Student: How can a nanobody grip a surface where acidic side chains, which prefer to stay in water, lie beside hydrophobic residues and a strand? The target is a DUF2218 domain-containing protein from Parapedobacter.

Target sequence: MKKSISIIQTQAASSYIGKLCRHFRHKTEATYTPTTGRAIFPFGTCEMIAKPDQLVFDITASNAEDIEKIKGVLVRHLLKFSYKEELIIEWQDDMASSTD

Starting nanobody: QVQLVETGGGLVQPGGSLRLSCTASGFTLGYFNMNWVRQAPGKGLEWLSGIIGSSGSTYYADSVKGRFTISRDNAKNTLYLQMNSLQPDDTAVYFCAKALLVLRRGGYRPVFNIWGQGTQVTVSS

Folding the sequences together gives this model.
Amino acid sequence: MKKSISIIQTQAASSYIGKLCRHFRHKTEATYTPTTGRAIFPFGTCEMIAKPDQLVFDITASNAEDIEKIKGVLVRHLLKFSYKEELIIEWQDDMASSTD
Amino acid sequence: QVQLVETGGGLVQPGGSLRLSCTASGFTLGYFNMNWVRQAPGKGLEWLSGIIGSSGSTYYADSVKGRFTISRDNAKNTLYLQMNSLQPDDTAVYFCAKALLVLRRGGYRPVFNIWGQGTQVTVSS
């Protein structure tokens, strides 16, 4: 299993989680609370955590290509909902036992 | 303290080759998307090449495609740029850089948050 984590500074994390999960629920399994979210895609899973000043994405997939697919889905949809603020996204990928 | 250090620059004749190295300290290079960027005298920054952290997939600017090759050795925490068929207009300071993504105004773009000091490459007869 491959993982990637991003911690995004924002005071609107709970709102983003709700918007993302309500959108994803039209096409896949997605559930949320005011402080957590979970979306299950055919190609992997995204766990979401809302802290007062942070939005955390923790994504899991079986391979690196699917990790990149999930990143793309999250970024494209977050962009639509975050039009009023600038968000800085950095992914920390798990590279265990891989040499490039 | 996070740091990137480039080495391997120098003077080379047209048609020559150089291999640049970039060693990271304070973070694991292979976890992140890494890039090579250059700045010719009196010019702005030009992005050249990148490698994706998770997949190791590589991509190149049209100006260097076929001549330059990005690679990395995760065991040495080092990024490389092999430069072949060098021409005088490749003369520049070459930087390695770690990127992050900025989402703003309905669009997104990469921004480089950690840079090395650069290494000079001069292509001259």

Tutor: It has to make up for the water it displaces by offering each buried group a suitable partner. All structures and rankings here are computed, and none reflects a binding experiment. Each mutant is built on the best design so far and compared with it.

Student: What does L103→Q do in the binder's CDR3?

Tutor: It ranks far lower than the start. The leucine sits among target V75, L78, L79 and I89, and its backbone hydrogen-bonds to that of target L87. The mutant cannot be placed reliably, but a polar amide is probably a poor match for that hydrophobic cluster.

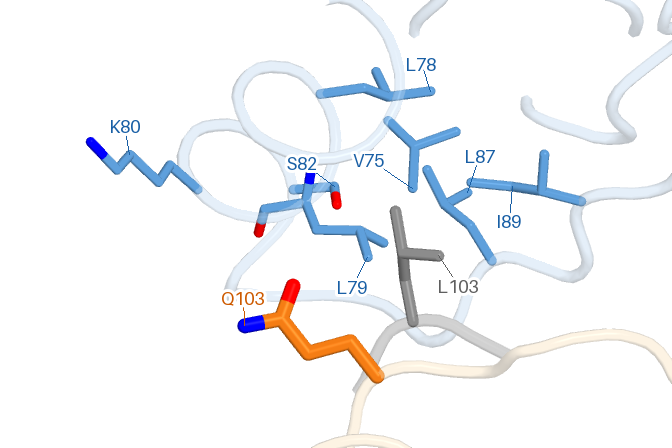
L103→Q near target V75, L78, L79 and I89, with the old side chain gray, the new one orange and target residues blue. Dashes in these pictures mark polar contacts in a single prediction; the description keeps to bonds found in a majority of the models.

Student: What about G30→L + S54→K, in CDR1 and CDR2?

Tutor: That pair also ranks far lower. Binder G30 only grazes target M95, while binder S54 hydrogen-bonds to target E68 and, through its backbone, to D93. No dependable binding arrangement emerges afterward. Both replacements add bulk, and either could be responsible.

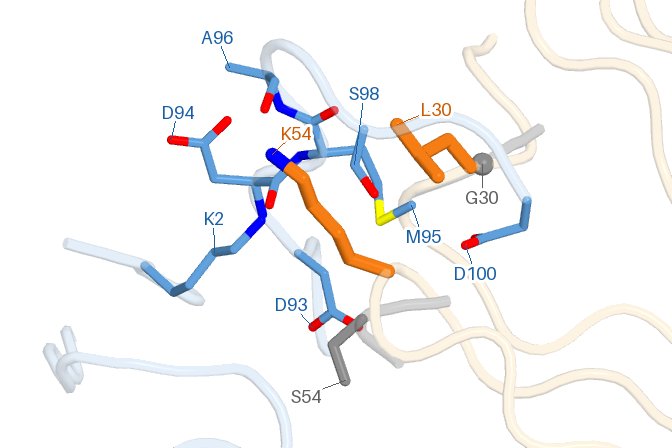
G30→L + S54→K laid onto the earlier design's pose, near target D93, D94 and M95.

Student: And L101→Q in CDR3?

Tutor: It ranks lower. Binder L101 rests against target V75 and pairs its backbone with target I89. The mutant's placement is uncertain. Glutamine could in principle make the same backbone bond, so the likelier loss is hydrophobic packing.

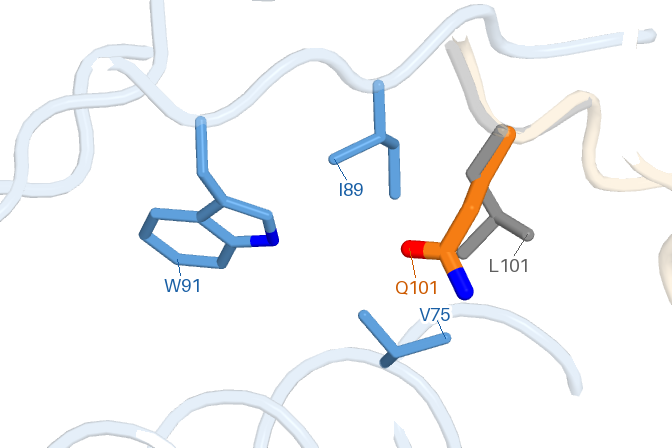
L101→Q beside target V75, I89 and W91.

Student: How does F32→M fare in CDR1?

Tutor: Far lower than the start. The binder's phenylalanine lies along target E90, W91 and Q92, and with methionine the prediction gives no trustworthy complex. Since both are hydrophobic, the ring's broad, rigid face may be what matters.

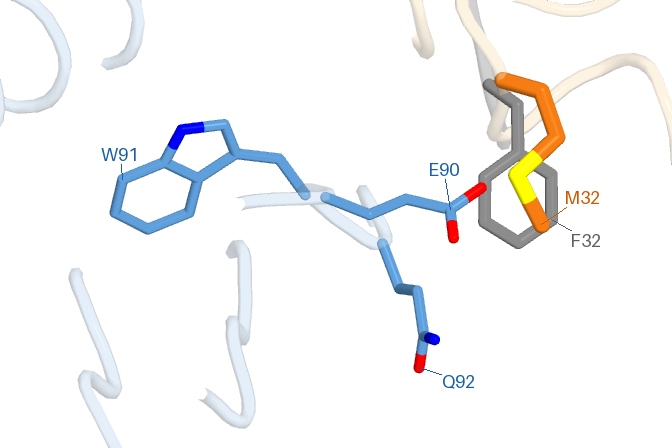
F32→M beside target E90, W91 and Q92.

Student: And F32→S?

Tutor: This mutant ranks far lower too. Its position on the target is unresolved, but serine presumably covers little of the surface that the ring covers, from target E90 to Q92.

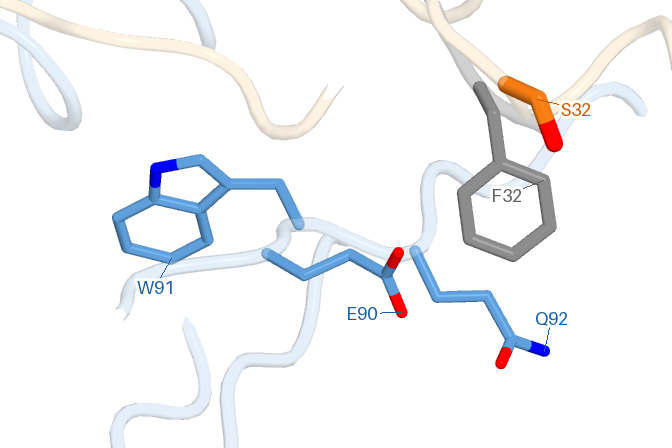
F32→S laid onto the earlier design's pose, near target E90, W91 and Q92.

Student: What happens with R104→Q + G107→A in CDR3?

Tutor: The ranking is lower. Binder R104 forms a salt bridge with target E86, and binder G107 just brushes target L79. The new contacts are uncertain. Glutamine removes the charge and alanine may restrict the loop, but this pair cannot separate those effects.

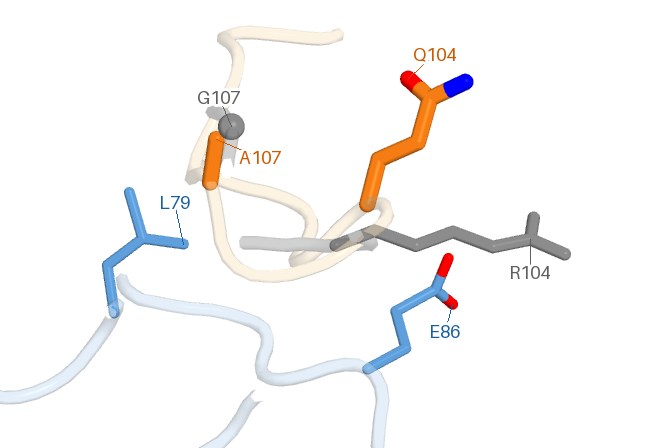
R104→Q + G107→A laid onto the earlier design's pose, near target L79 and E86.

Student: What does S54→Y give?

Tutor: A far lower rank. The binder's serine fits between target E68 and D93, with hydrogen bonds to both, whereas the mutant finds no convincing fit. Tyrosine keeps a hydroxyl but carries it on a large ring, probably too far out for this space.

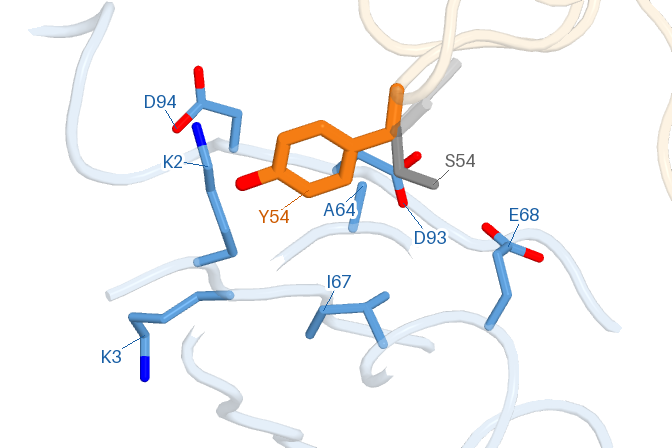
S54→Y among target A64, I67, E68 and D93.

Student: How about L101→A?

Tutor: It ranks far lower, so the start remains the best design so far. There is no reliable complex to inspect, but alanine probably cannot reach target V75 as leucine does. Together with the glutamine result, this suggests that the position needs both size and hydrophobicity.

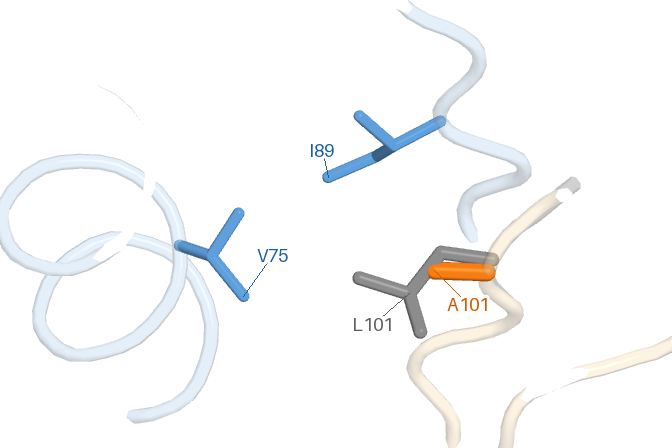
L101→A beside target V75 and I89.

Student: What about Y31→S in CDR1?

Tutor: It ranks higher and becomes the best design so far. The tyrosine lies against target Q92, D93, D94 and M95, with a backbone hydrogen bond to D93. Serine gives up that packing, keeps the bond and adds one from its hydroxyl to the D93 backbone. Elsewhere, binder T28 gains contact with target M95, and binder Y108 loses target V75. A well-placed polar bond may suit this loop better than a bulky ring.

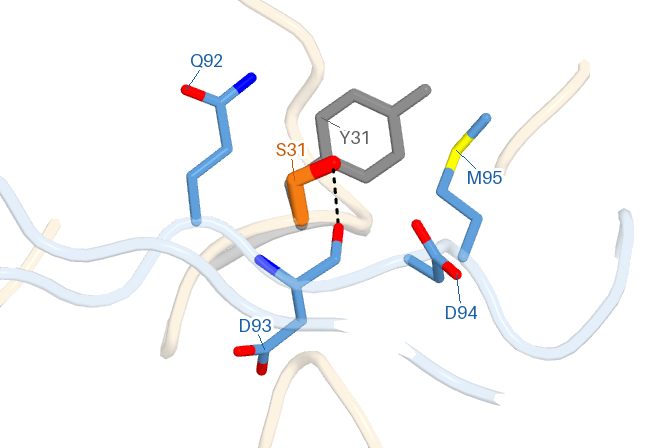
Y31→S beside target Q92, D93, D94 and M95.

Student: With S31 carried forward, what does G53→S + S55→T do in CDR2?

Tutor: The design ranks higher again, and both replacements are kept. Binder G53 hardly reaches target D93 and D94, whereas S53 hydrogen-bonds to D93. Binder T55, with its extra methyl group, settles against target A64, which S55 only skims. Binder S54 loses its packing against D93. Both new contacts plausibly help, though neither can be credited alone.

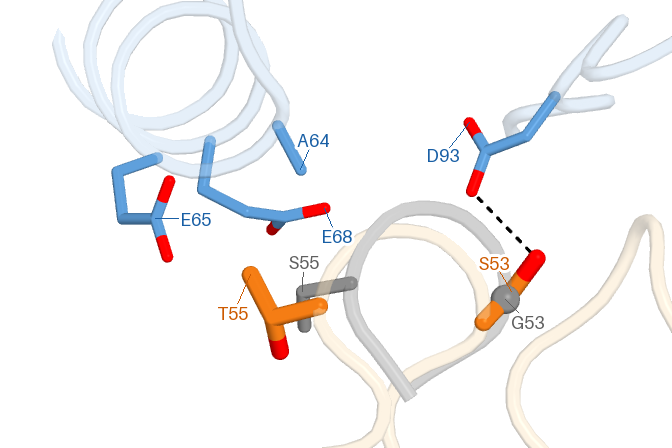
G53→S + S55→T near target A64, E65, E68 and D93.

Student: And S54→K by itself on that design?

Tutor: It ranks far lower. Binder S54 hydrogen-bonds to target E68 and D93, and the lysine mutant has no well-defined placement. A positive charge might seem attractive between acids, but the results for lysine and tyrosine together suggest that there is room only for a small residue.

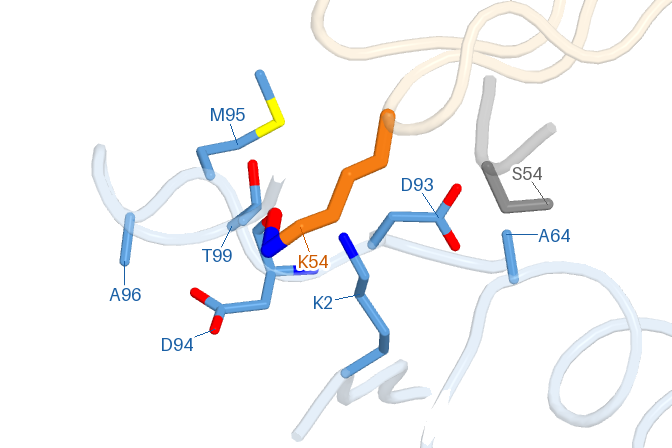
S54→K near target A64, D93, D94 and M95.

Student: What comes of S31→A + F32→P?

Tutor: This pair lands far lower, with no clear binding geometry. Alanine lacks the hydroxyl that bonds to the backbone of target D93. Proline removes the aromatic face from target E90, W91 and Q92 and constrains the binder's backbone. The other F32 mutants suggest that losing the ring could be enough, but alanine's share is unknown.

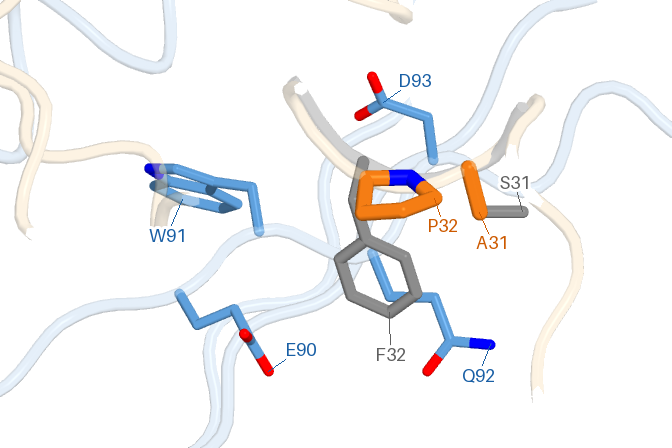
S31→A + F32→P laid onto the earlier design's pose, near target E90, W91, Q92 and D93.

Student: Where does L101→K rank?

Tutor: Far lower. In the best design so far, binder L101 touches target V75 and I89. The mutant cannot be positioned with confidence, but putting a charge against those nonpolar side chains is probably costly, however acidic the wider surface is.

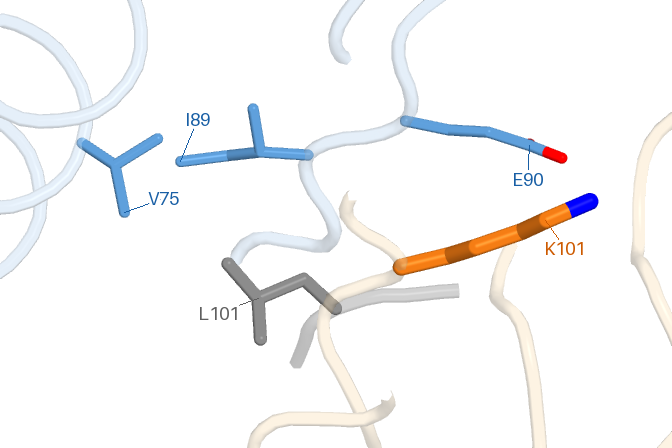
L101→K beside target V75, I89 and E90.

Student: And L100→I + L103→H in CDR3?

Tutor: Together they rank far lower. Binder I100 keeps the leucine's contacts with target I88 and E90. Binder H103 still touches target L79, keeps the backbone bond to L87 and adds hydrogen bonds to the backbones of L79 and S82, but it loses V75, L78 and I89. Binder L101 also loses target V75, while binder A75 gains a backbone bond to target S98. The new bonds seem not to repay the lost packing. That agrees with L103→Q, although the histidine is not tested alone.

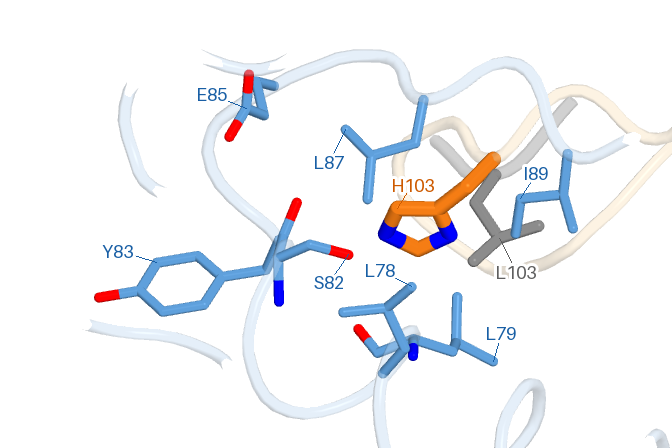
L103→H among target L78, L79, S82, L87 and I89.

Student: What does L100→V do?

Tutor: It ranks higher and is carried forward. Valine touches target I88 and E90 just as leucine does, and binder R104 stops packing against target E86, so the contacts do not explain the gain. Perhaps valine's preference for an extended backbone helps CDR3 lie along the target's strand.

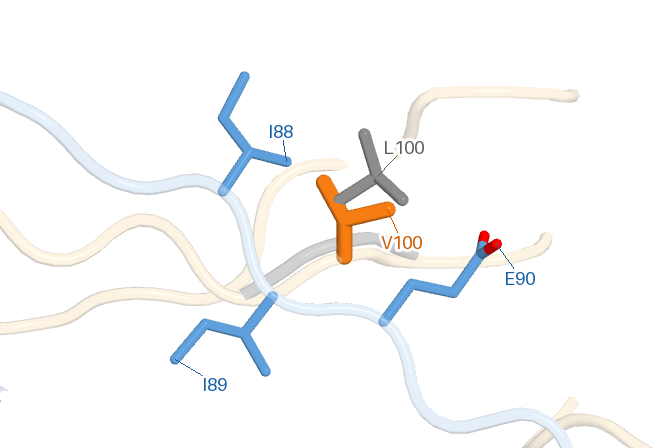
L100→V beside target I88, I89 and E90.

Student: How does T55→Y compare with that design?

Tutor: It comes out lower. Binder T55 here contacts target A64 and E65. Tyrosine reaches E68 as well, and binder R104 regains its packing against target E86. Added contact therefore does not guarantee a higher rank. The ring might shield the acids from water, but the cause is unclear.

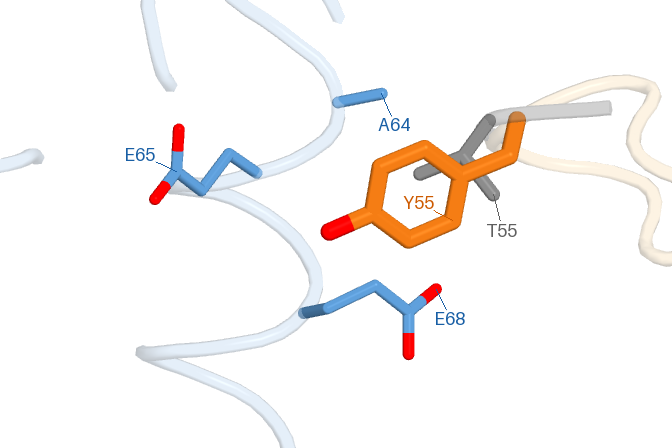
T55→Y beside target A64, E65 and E68.

Student: And F32→M + G106→A, in CDR1 and CDR3?

Tutor: That mutant ranks lower. Methionine keeps target E90 and Q92 but loses the ring's contact with W91. Binder G106 only grazes target L79, and alanine makes no consistent contact. Elsewhere, binder N74 gains contacts with target M95 and A96, and binder Y108 with target V75. The missing ring is the likely cause, since F32→M alone ranks far lower on the starting design.

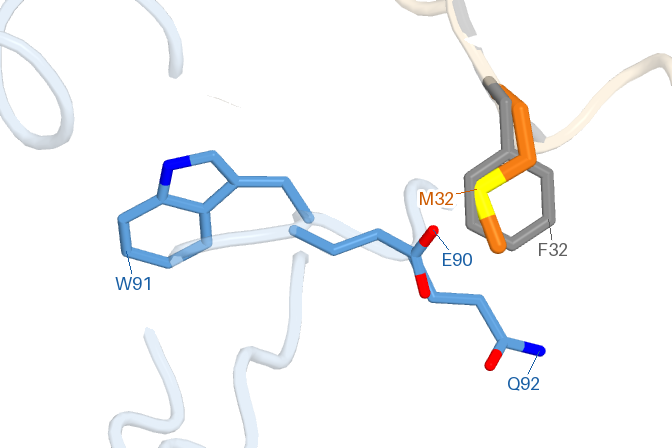
F32→M near target E90, W91 and Q92.

Student: Which design is best overall?

Tutor: The one carrying Y31→S + G53→S + S55→T + L100→V. It ranks far higher than the start, and its interface is predicted with confidence.

Final sequence: QVQLVETGGGLVQPGGSLRLSCTASGFTLGSFNMNWVRQAPGKGLEWLSGIISSTGSTYYADSVKGRFTISRDNAKNTLYLQMNSLQPDDTAVYFCAKAVLVLRRGGYRPVFNIWGQGTQVTVSS

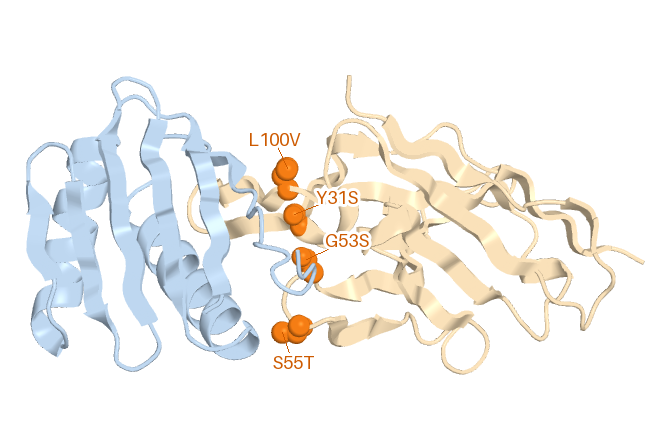
The whole final complex, with the target pale blue, the binder pale orange and side chains that differ from the start as orange spheres.

Student: So what does this target want from a binder?

Tutor: The predictions favor a CDR3 that pairs its backbone with target L87 and I89, with leucines at binder 101 and 103 covering the hydrophobic patch of target V75, L78, L79 and I89. Alongside them, valine is preferred to leucine at binder 100, and binder K98 forms a salt bridge with target E90, though no mutant tests it.

In CDR1, they favor phenylalanine at 32, against target E90 to Q92, and serine at 31, bonding to the backbone of target D93. In CDR2, they favor small hydroxyl-bearing residues at 53 to 55, facing target D93, E68 and A64.

They disfavor polar replacements at binder 101 and 103, shrinking 101, removing the aromatic ring at 32, and large side chains at 54 or 55, even a lysine at 54 whose charge looks complementary.